# Tuning a minibinder against a Pseudonocardia ACT domain

The binder covers a helix and a neighboring strand of its target, an ACT domain-containing protein from Pseudonocardia. The strand offers backbone hydrogen bonds, and between it and the helix lies a hydrophobic patch bordered by charged side chains.

Target sequence: MNAPTAERTRPGSDPTEHGHVVSLLLTDADDGLYKVLTTLRSRRWKVRSLRVDMSGEIGRVDLVVTRDGRDADLLLEQMRRVVPVVRADLC

Starting minibinder, 70 residues: NPPLKMIKNILVYRDPEGILKVQYQFIDTNTGEESPIETVAVKDTDAAFDALFEIVREFWRRYLRARARQ

Computed backbone of the complex, before any changes:
Amino acid sequence: MNAPTAERTRPGSDPTEHGHVVSLLLTDADDGLYKVLTTLRSRRWKVRSLRVDMSGEIGRVDLVVTRDGRDADLLLEQMRRVVPVVRADLC
Amino acid sequence: NPPLKMIKNILVYRDPEGILKVQYQFIDTNTGEESPIETVAVKDTDAAFDALFEIVREFWRRYLRARARQ
């Protein structure tokens, strides 16, 4: 129950060793997932783990990518530019 | 046999033995029935992404063709 805006991620284990942990909500899950993956590939983010849940009206994607020396804010900005992505949050 | 199966779940993870896996499941949009879960082992994160991208790309093509014809 951290503050919803100011704190980046929960301190816990070593999130920097696991990469950036991001949660996405997609309004058009079929099209949105394809575009998210295309963006990750074109921006050279290496996926360490990915969970996709398309069972509801809003698709959910939880992903961990390698940091590769790039800031989490860059990843969030890139994800938010994908039209079907309506939310992107750092976990 | 209907072309309306869609991706329900995808998971990329490392199992307890450290083996990288890509797991996925489809759902029939007409009936709501879920396919068996498929799991493949991959050698590294690049191979995992390639497998993931191909699963989504091939399924997306089939989905669009099915919608256009039926």

At the start, the binder's first strand pairs with the target's strand, while its helix lies across target L33, Y34, L37 and R41. All structures and binding outcomes here are predicted, not measured. Each design is made from the running best, initially this starting sequence, and compared with it.

## 1. F53R+W60Y

Does F53R+W60Y improve predicted binding to the target?

No, it makes it worse. In the binder's helix, F53 rests against target Y34, L37, T38 and R41, and W60 against D30, D31 and Y34. The variant cannot be placed reliably. An arginine beside target R41 might be repelled, but neither substitution is tested alone.

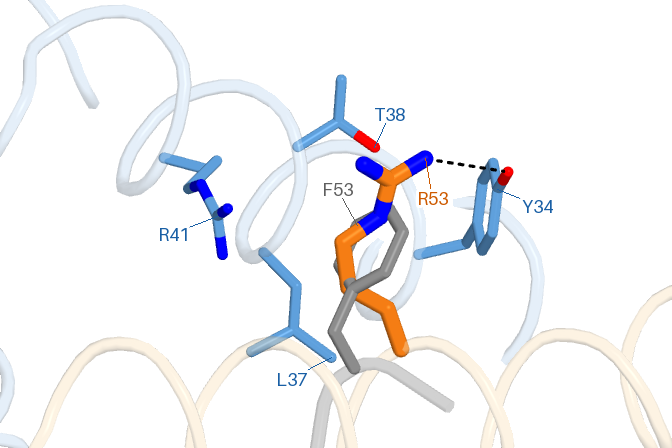
F53R beside target Y34, L37, T38 and R41, with the old side chain gray, the new one orange and target residues blue. These views use one predicted model apiece and draw its polar contacts as dashes; the text goes by what most predictions agree on, which may be fewer bonds.

## 2. D46E+L52W

True or false: D46E+L52W strengthens modelled binding.

False; it gets weaker. Binder D46 normally forms a salt bridge with target K46, and binder L52 meets target L50. No dependable complex emerges after the change. Glutamate keeps the charge, so tryptophan's bulk is the likelier culprit.

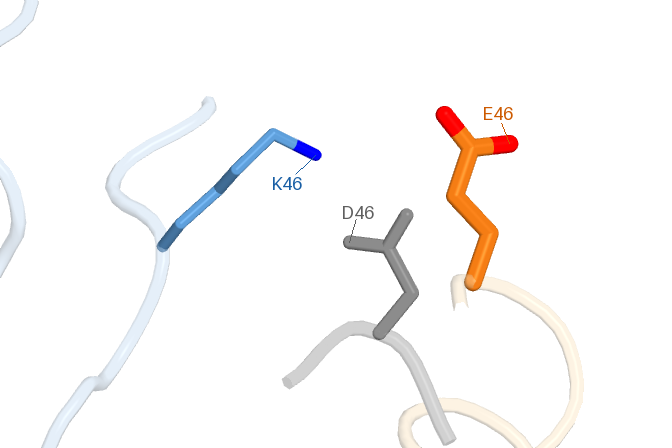
D46E near target K46, with the variant laid onto the earlier pose.

## 3. N9H+I10L

Would N9H+I10L be considered an affinity-maturing change?

No, predicted affinity stays flat. On the binder's strand, either residue at 9 only grazes target V52 and D53. Binder L10 adds contact with target L50 and keeps the backbone hydrogen bond to V52, so the pairing appears undisturbed. Binder R57 loses contact with target Y34.

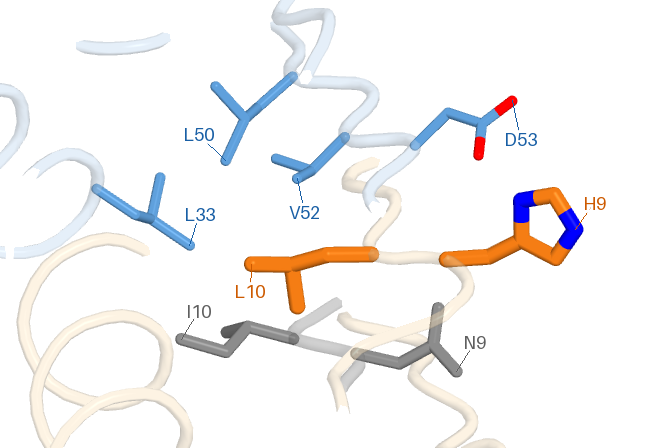
I10L and N9H with target L33, L50, V52 and D53.

## 4. F53L

Is F53L an upgrade?

No, more of a predicted sidegrade. Leucine still reaches target Y34, L37 and R41, giving up T38. An aromatic ring seems unnecessary at this helix position.

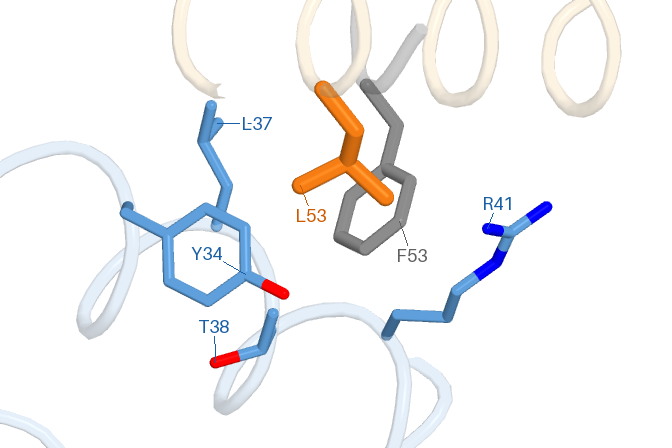
F53L beside target Y34, L37, T38 and R41.

## 5. I10T+L52Y

Does I10T+L52Y improve computed binding?

No, it worsens it. Binder I10 and L52 sit against target V52 and L50 respectively, and the variant has no trustworthy placement. Both substitutions bring a hydroxyl toward hydrophobic surface, where burial may be costly.

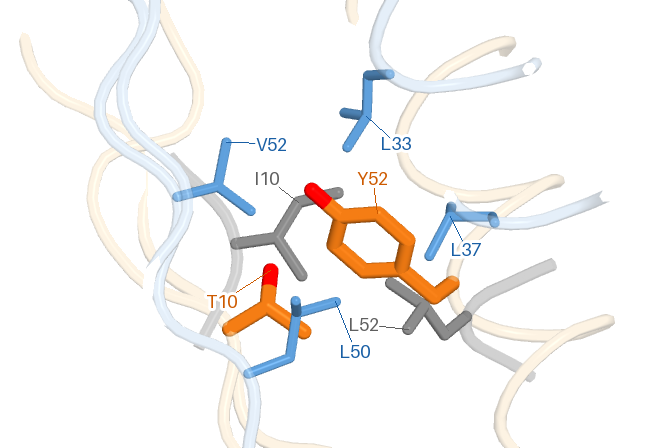
I10T and L52Y with target L33, L37, L50 and V52.

## 6. F49Y

True or false: F49Y strengthens predicted binding.

False; it weakens. Binder F49 nestles among target L37, L40, R41 and V47, and adding just a hydroxyl leaves the pose uncertain. The pocket probably lacks the room or the hydrogen-bond partner that tyrosine needs.

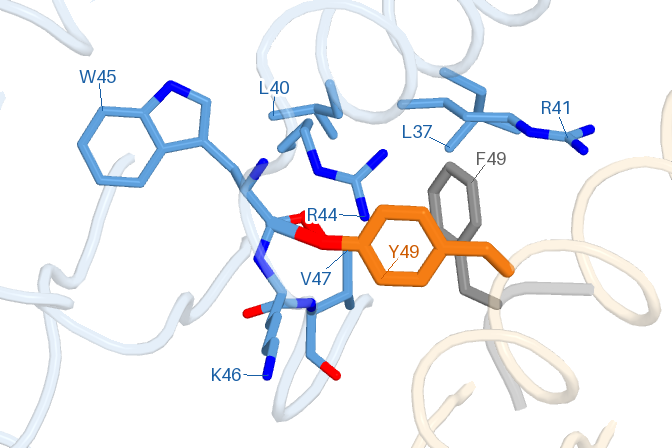
F49Y amid target residues including L37, L40, R41 and V47.

## 7. M6G+F53S

Would M6G+F53S count as affinity maturation?

No, it erodes expected affinity. The binder gives up the M6 side chain that touches target D30 and the F53 ring on the target helix, and no convincing pose remains. Glycine may also loosen the binder's strand, though the two effects cannot be separated.

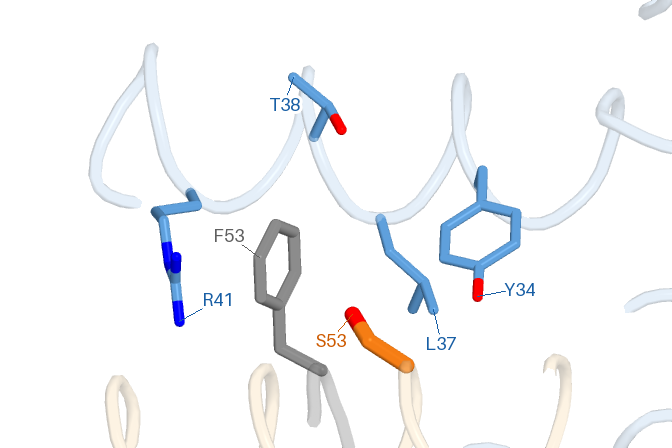
F53S beside target Y34, L37, T38 and R41.

## 8. T45Q+F53G

Is T45Q+F53G an upgrade?

No, it is modelled as a sidegrade. Where binder T45 only brushes target V47, Q45 hydrogen-bonds to the backbone of W45 and V47 and leans on K46. Binder G53 hardly reaches target Y34, and binder K8, D46 and L52 lose contacts too. Gains and losses may cancel.

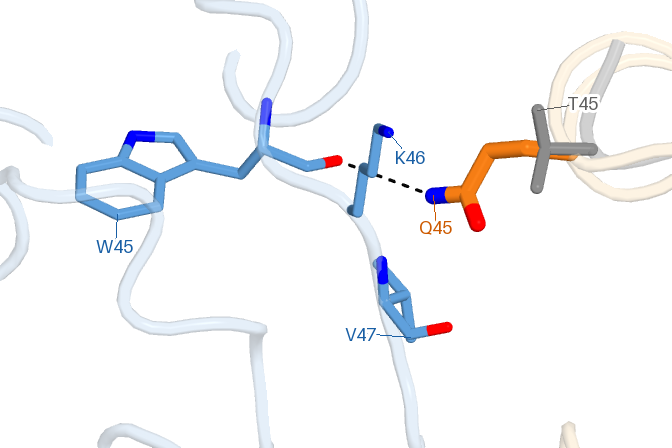
T45Q with target W45, K46 and V47, the old binder laid onto the new pose.

## 9. M6R+L52Y

Does M6R+L52Y improve predicted binding?

No, it makes it worse. Arginine could in principle pair with target D30, which binder M6 touches, but the complex cannot be modelled with confidence. As in design 5, tyrosine replaces the leucine facing target L50, suggesting that binder position 52 handles large rings poorly.

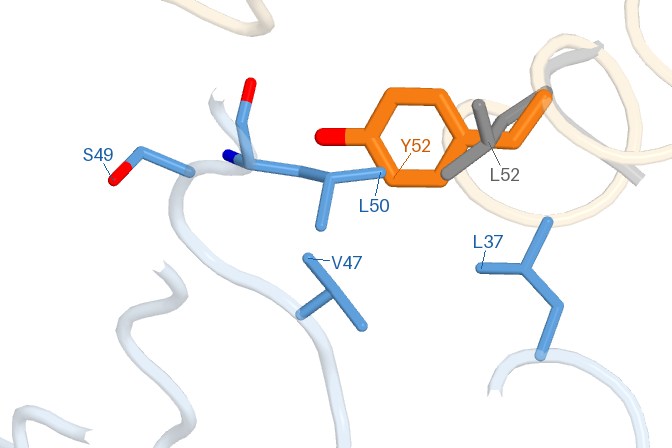
L52Y with target L37, V47, S49 and L50.

## 10. V40I+F53I

True or false: V40I+F53I strengthens computed binding.

False; it is essentially unchanged. Binder position 40, on the fourth strand, makes no lasting target contact either way. Binder I53 still covers target Y34, L37 and T38, apparently an adequate hydrophobic stand-in, although binder W60 loses target D31.

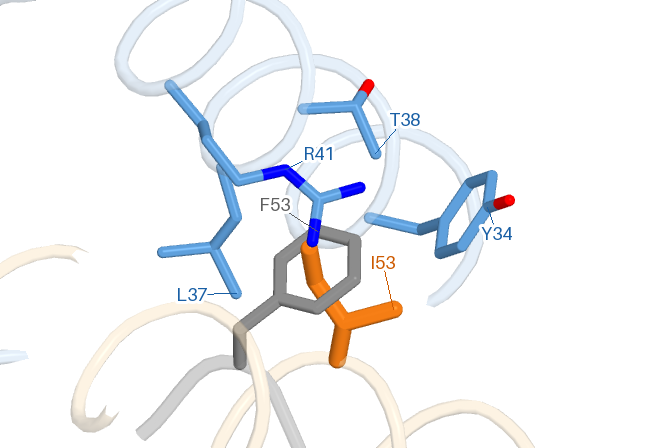
F53I beside target Y34, L37, T38 and R41.

## 11. F53W

Would F53W be considered affinity-maturing?

No, modelled affinity stays level. Tryptophan keeps target L37 and hydrogen-bonds to T38 but gives up packing against Y34 and R41, while binder I7 picks up target L33. The exchange looks about even.

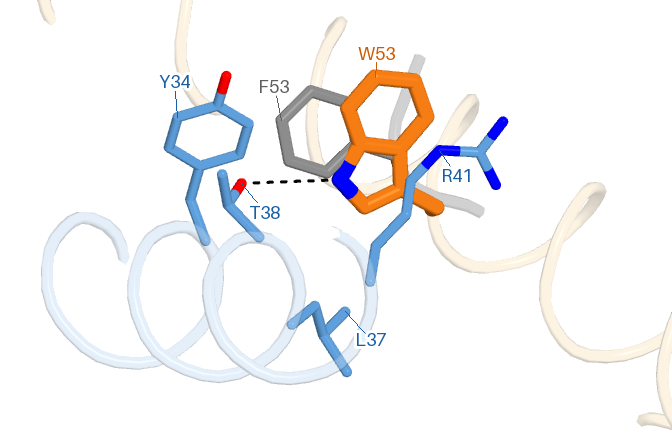
F53W beside target Y34, L37, T38 and R41.

## 12. F49E+L52P

Is F49E+L52P an upgrade?

No, a predicted downgrade, with no reliable pose. Glutamate puts a charge where phenylalanine meets target L37, L40 and V47. Proline replaces the leucine against target L50 and may kink the binder's helix. Either could explain the loss.

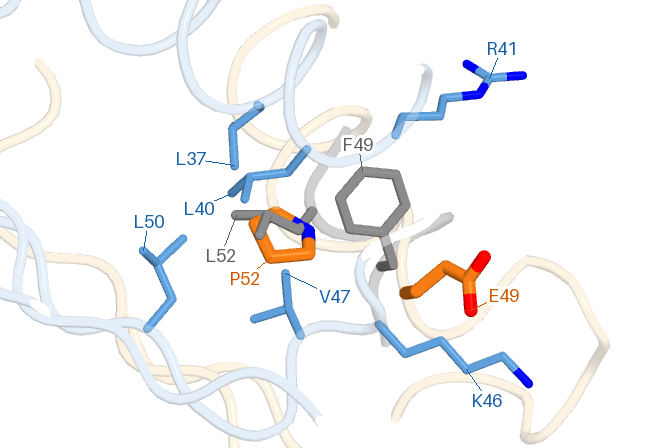
F49E and L52P with target L37, L40, R41, K46, V47 and L50.

## 13. L11F

Does L11F improve predicted binding?

No, it is roughly neutral. Binder L11 lies against target R51, whereas phenylalanine only skims S49, L50 and R51. Binder I10 gains target L50, but binder D46, L52 and R57 lose contacts. The contacts do not explain why this costs so little.

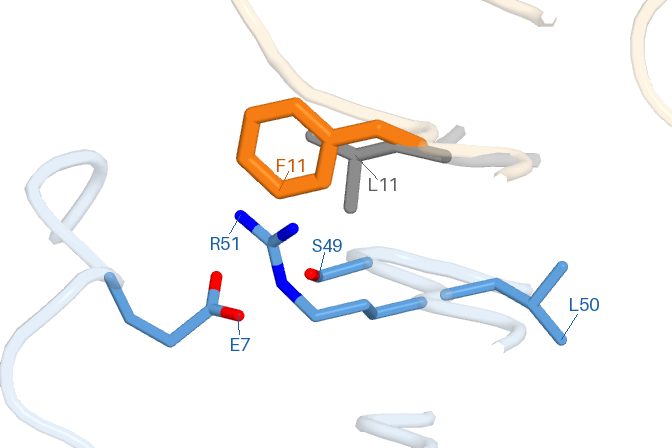
L11F with target E7, S49, L50 and R51, the old binder laid onto the new pose.

## 14. K5T+W60L

True or false: K5T+W60L strengthens modelled binding.

True, it improves greatly, and this design becomes the running best. Binder L60 keeps target D30 and Y34 but trades D31 for hydrophobic L33. In the binder's loop, T5 lightly touches target M54, where K5 has no steady partner.

The pose shifts, and so does the strand register, meaning which residues pair across the strands. Binder I7 takes over the backbone bond to target V52 from I10, which now pairs with target L50, and binder K8 releases target M54. The smaller leucine may let the helix settle differently, but the credit belongs to the pair.

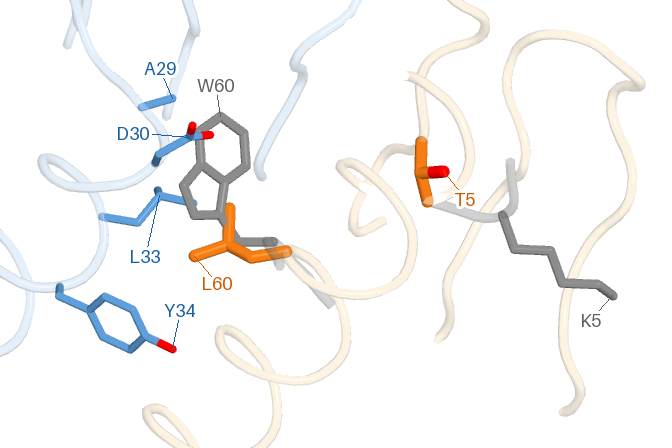
W60L and K5T with target A29, D30, L33 and Y34, the old binder laid onto the new pose.

## 15. R57K+F59V

Would R57K+F59V be an affinity-maturing change?

No, it sharply erodes predicted affinity. Binder R57 only grazes target Y34, and lysine makes no lasting contact. Binder F59 spans target L33, V52 and M54, whereas valine meets D30 instead. The pose shifts, returning binder I10 to target V52. Losing the ring's hydrophobic coverage is the likelier cause.

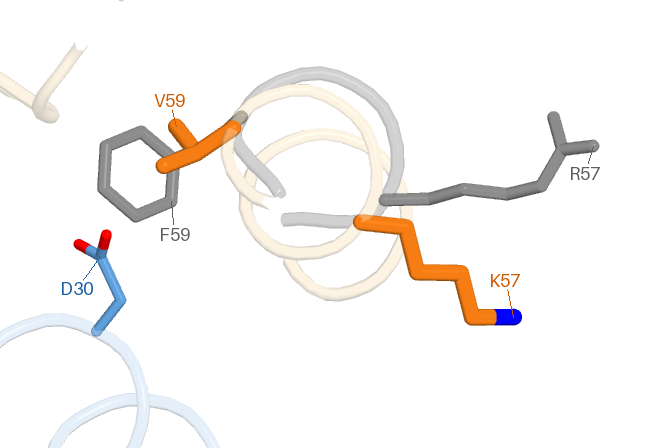
F59V and R57K with target D30, the old binder laid onto the new pose.

## 16. I10M+F49E

Is I10M+F49E an upgrade?

No, it is computed to be a large downgrade. Binder F49 fits against target L40, R41 and V47, while glutamate merely skirts W45, K46 and V47. The pose moves, and binder M10 pairs with target V52 instead of L50. With designs 6 and 12, this suggests that position 49 should stay nonpolar.

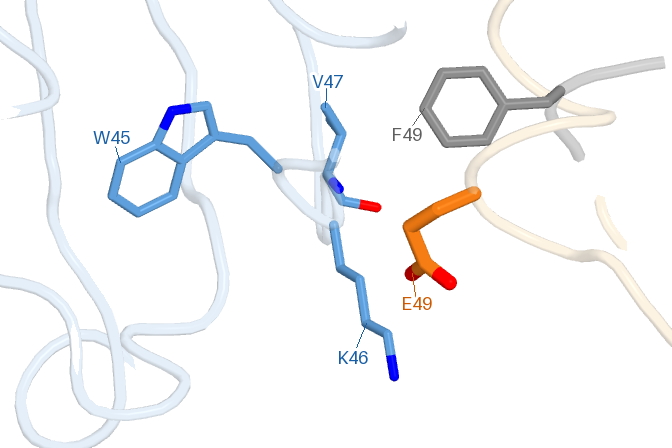
F49E with target W45, K46 and V47, the old binder laid onto the new pose.

## 17. K8L

Does K8L improve predicted binding?

Yes, and it becomes the running best. Binder K8 offers a backbone hydrogen bond to target R51, whereas L8 pairs backbone to backbone with V52 and packs against it. Binder M6 now pairs with target M54, and binder I7 moves from target V52 to R51 and D53. Leucine probably favors this alignment by giving V52 a hydrophobic neighbor.

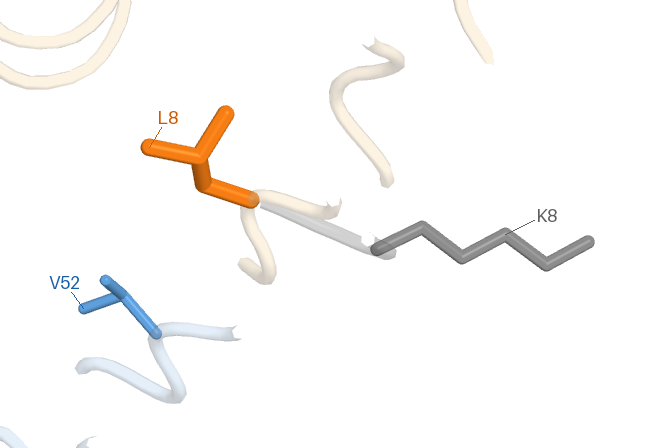
K8L with target V52, the old binder laid onto the new pose.

## What this target wants

The best design overall carries K5T+K8L+W60L and is predicted to bind far better than the start.

Final sequence: NPPLTMILNILVYRDPEGILKVQYQFIDTNTGEESPIETVAVKDTDAAFDALFEIVREFLRRYLRARARQ

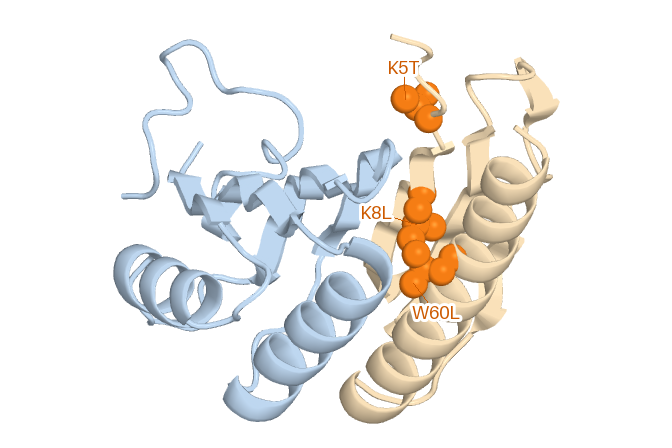
The final complex, with the target pale blue, the binder pale orange and side chains that differ from the start as orange spheres.

The predictions favor a binder strand whose M6, L8, I10 and V12 make backbone bonds to target M54, V52, L50 and R48 respectively, with leucine preferred over lysine at 8.

On the binder's helix, they favor phenylalanine at 49 against target L40, R41 and V47, leucine at 52 against L37 and V47, and phenylalanine at 59 over V52 and M54. The binder's aliphatic V56 and L60 cover target L33 and Y34, while its acidic D46 and D50 form salt bridges with target R41. Binder position 53 accepts several hydrophobic side chains without clear gain.

The predictions argue against polar groups at binder position 49. On the evidence of paired substitutions only, they also disfavor large rings or proline at 52 and a small side chain at 59.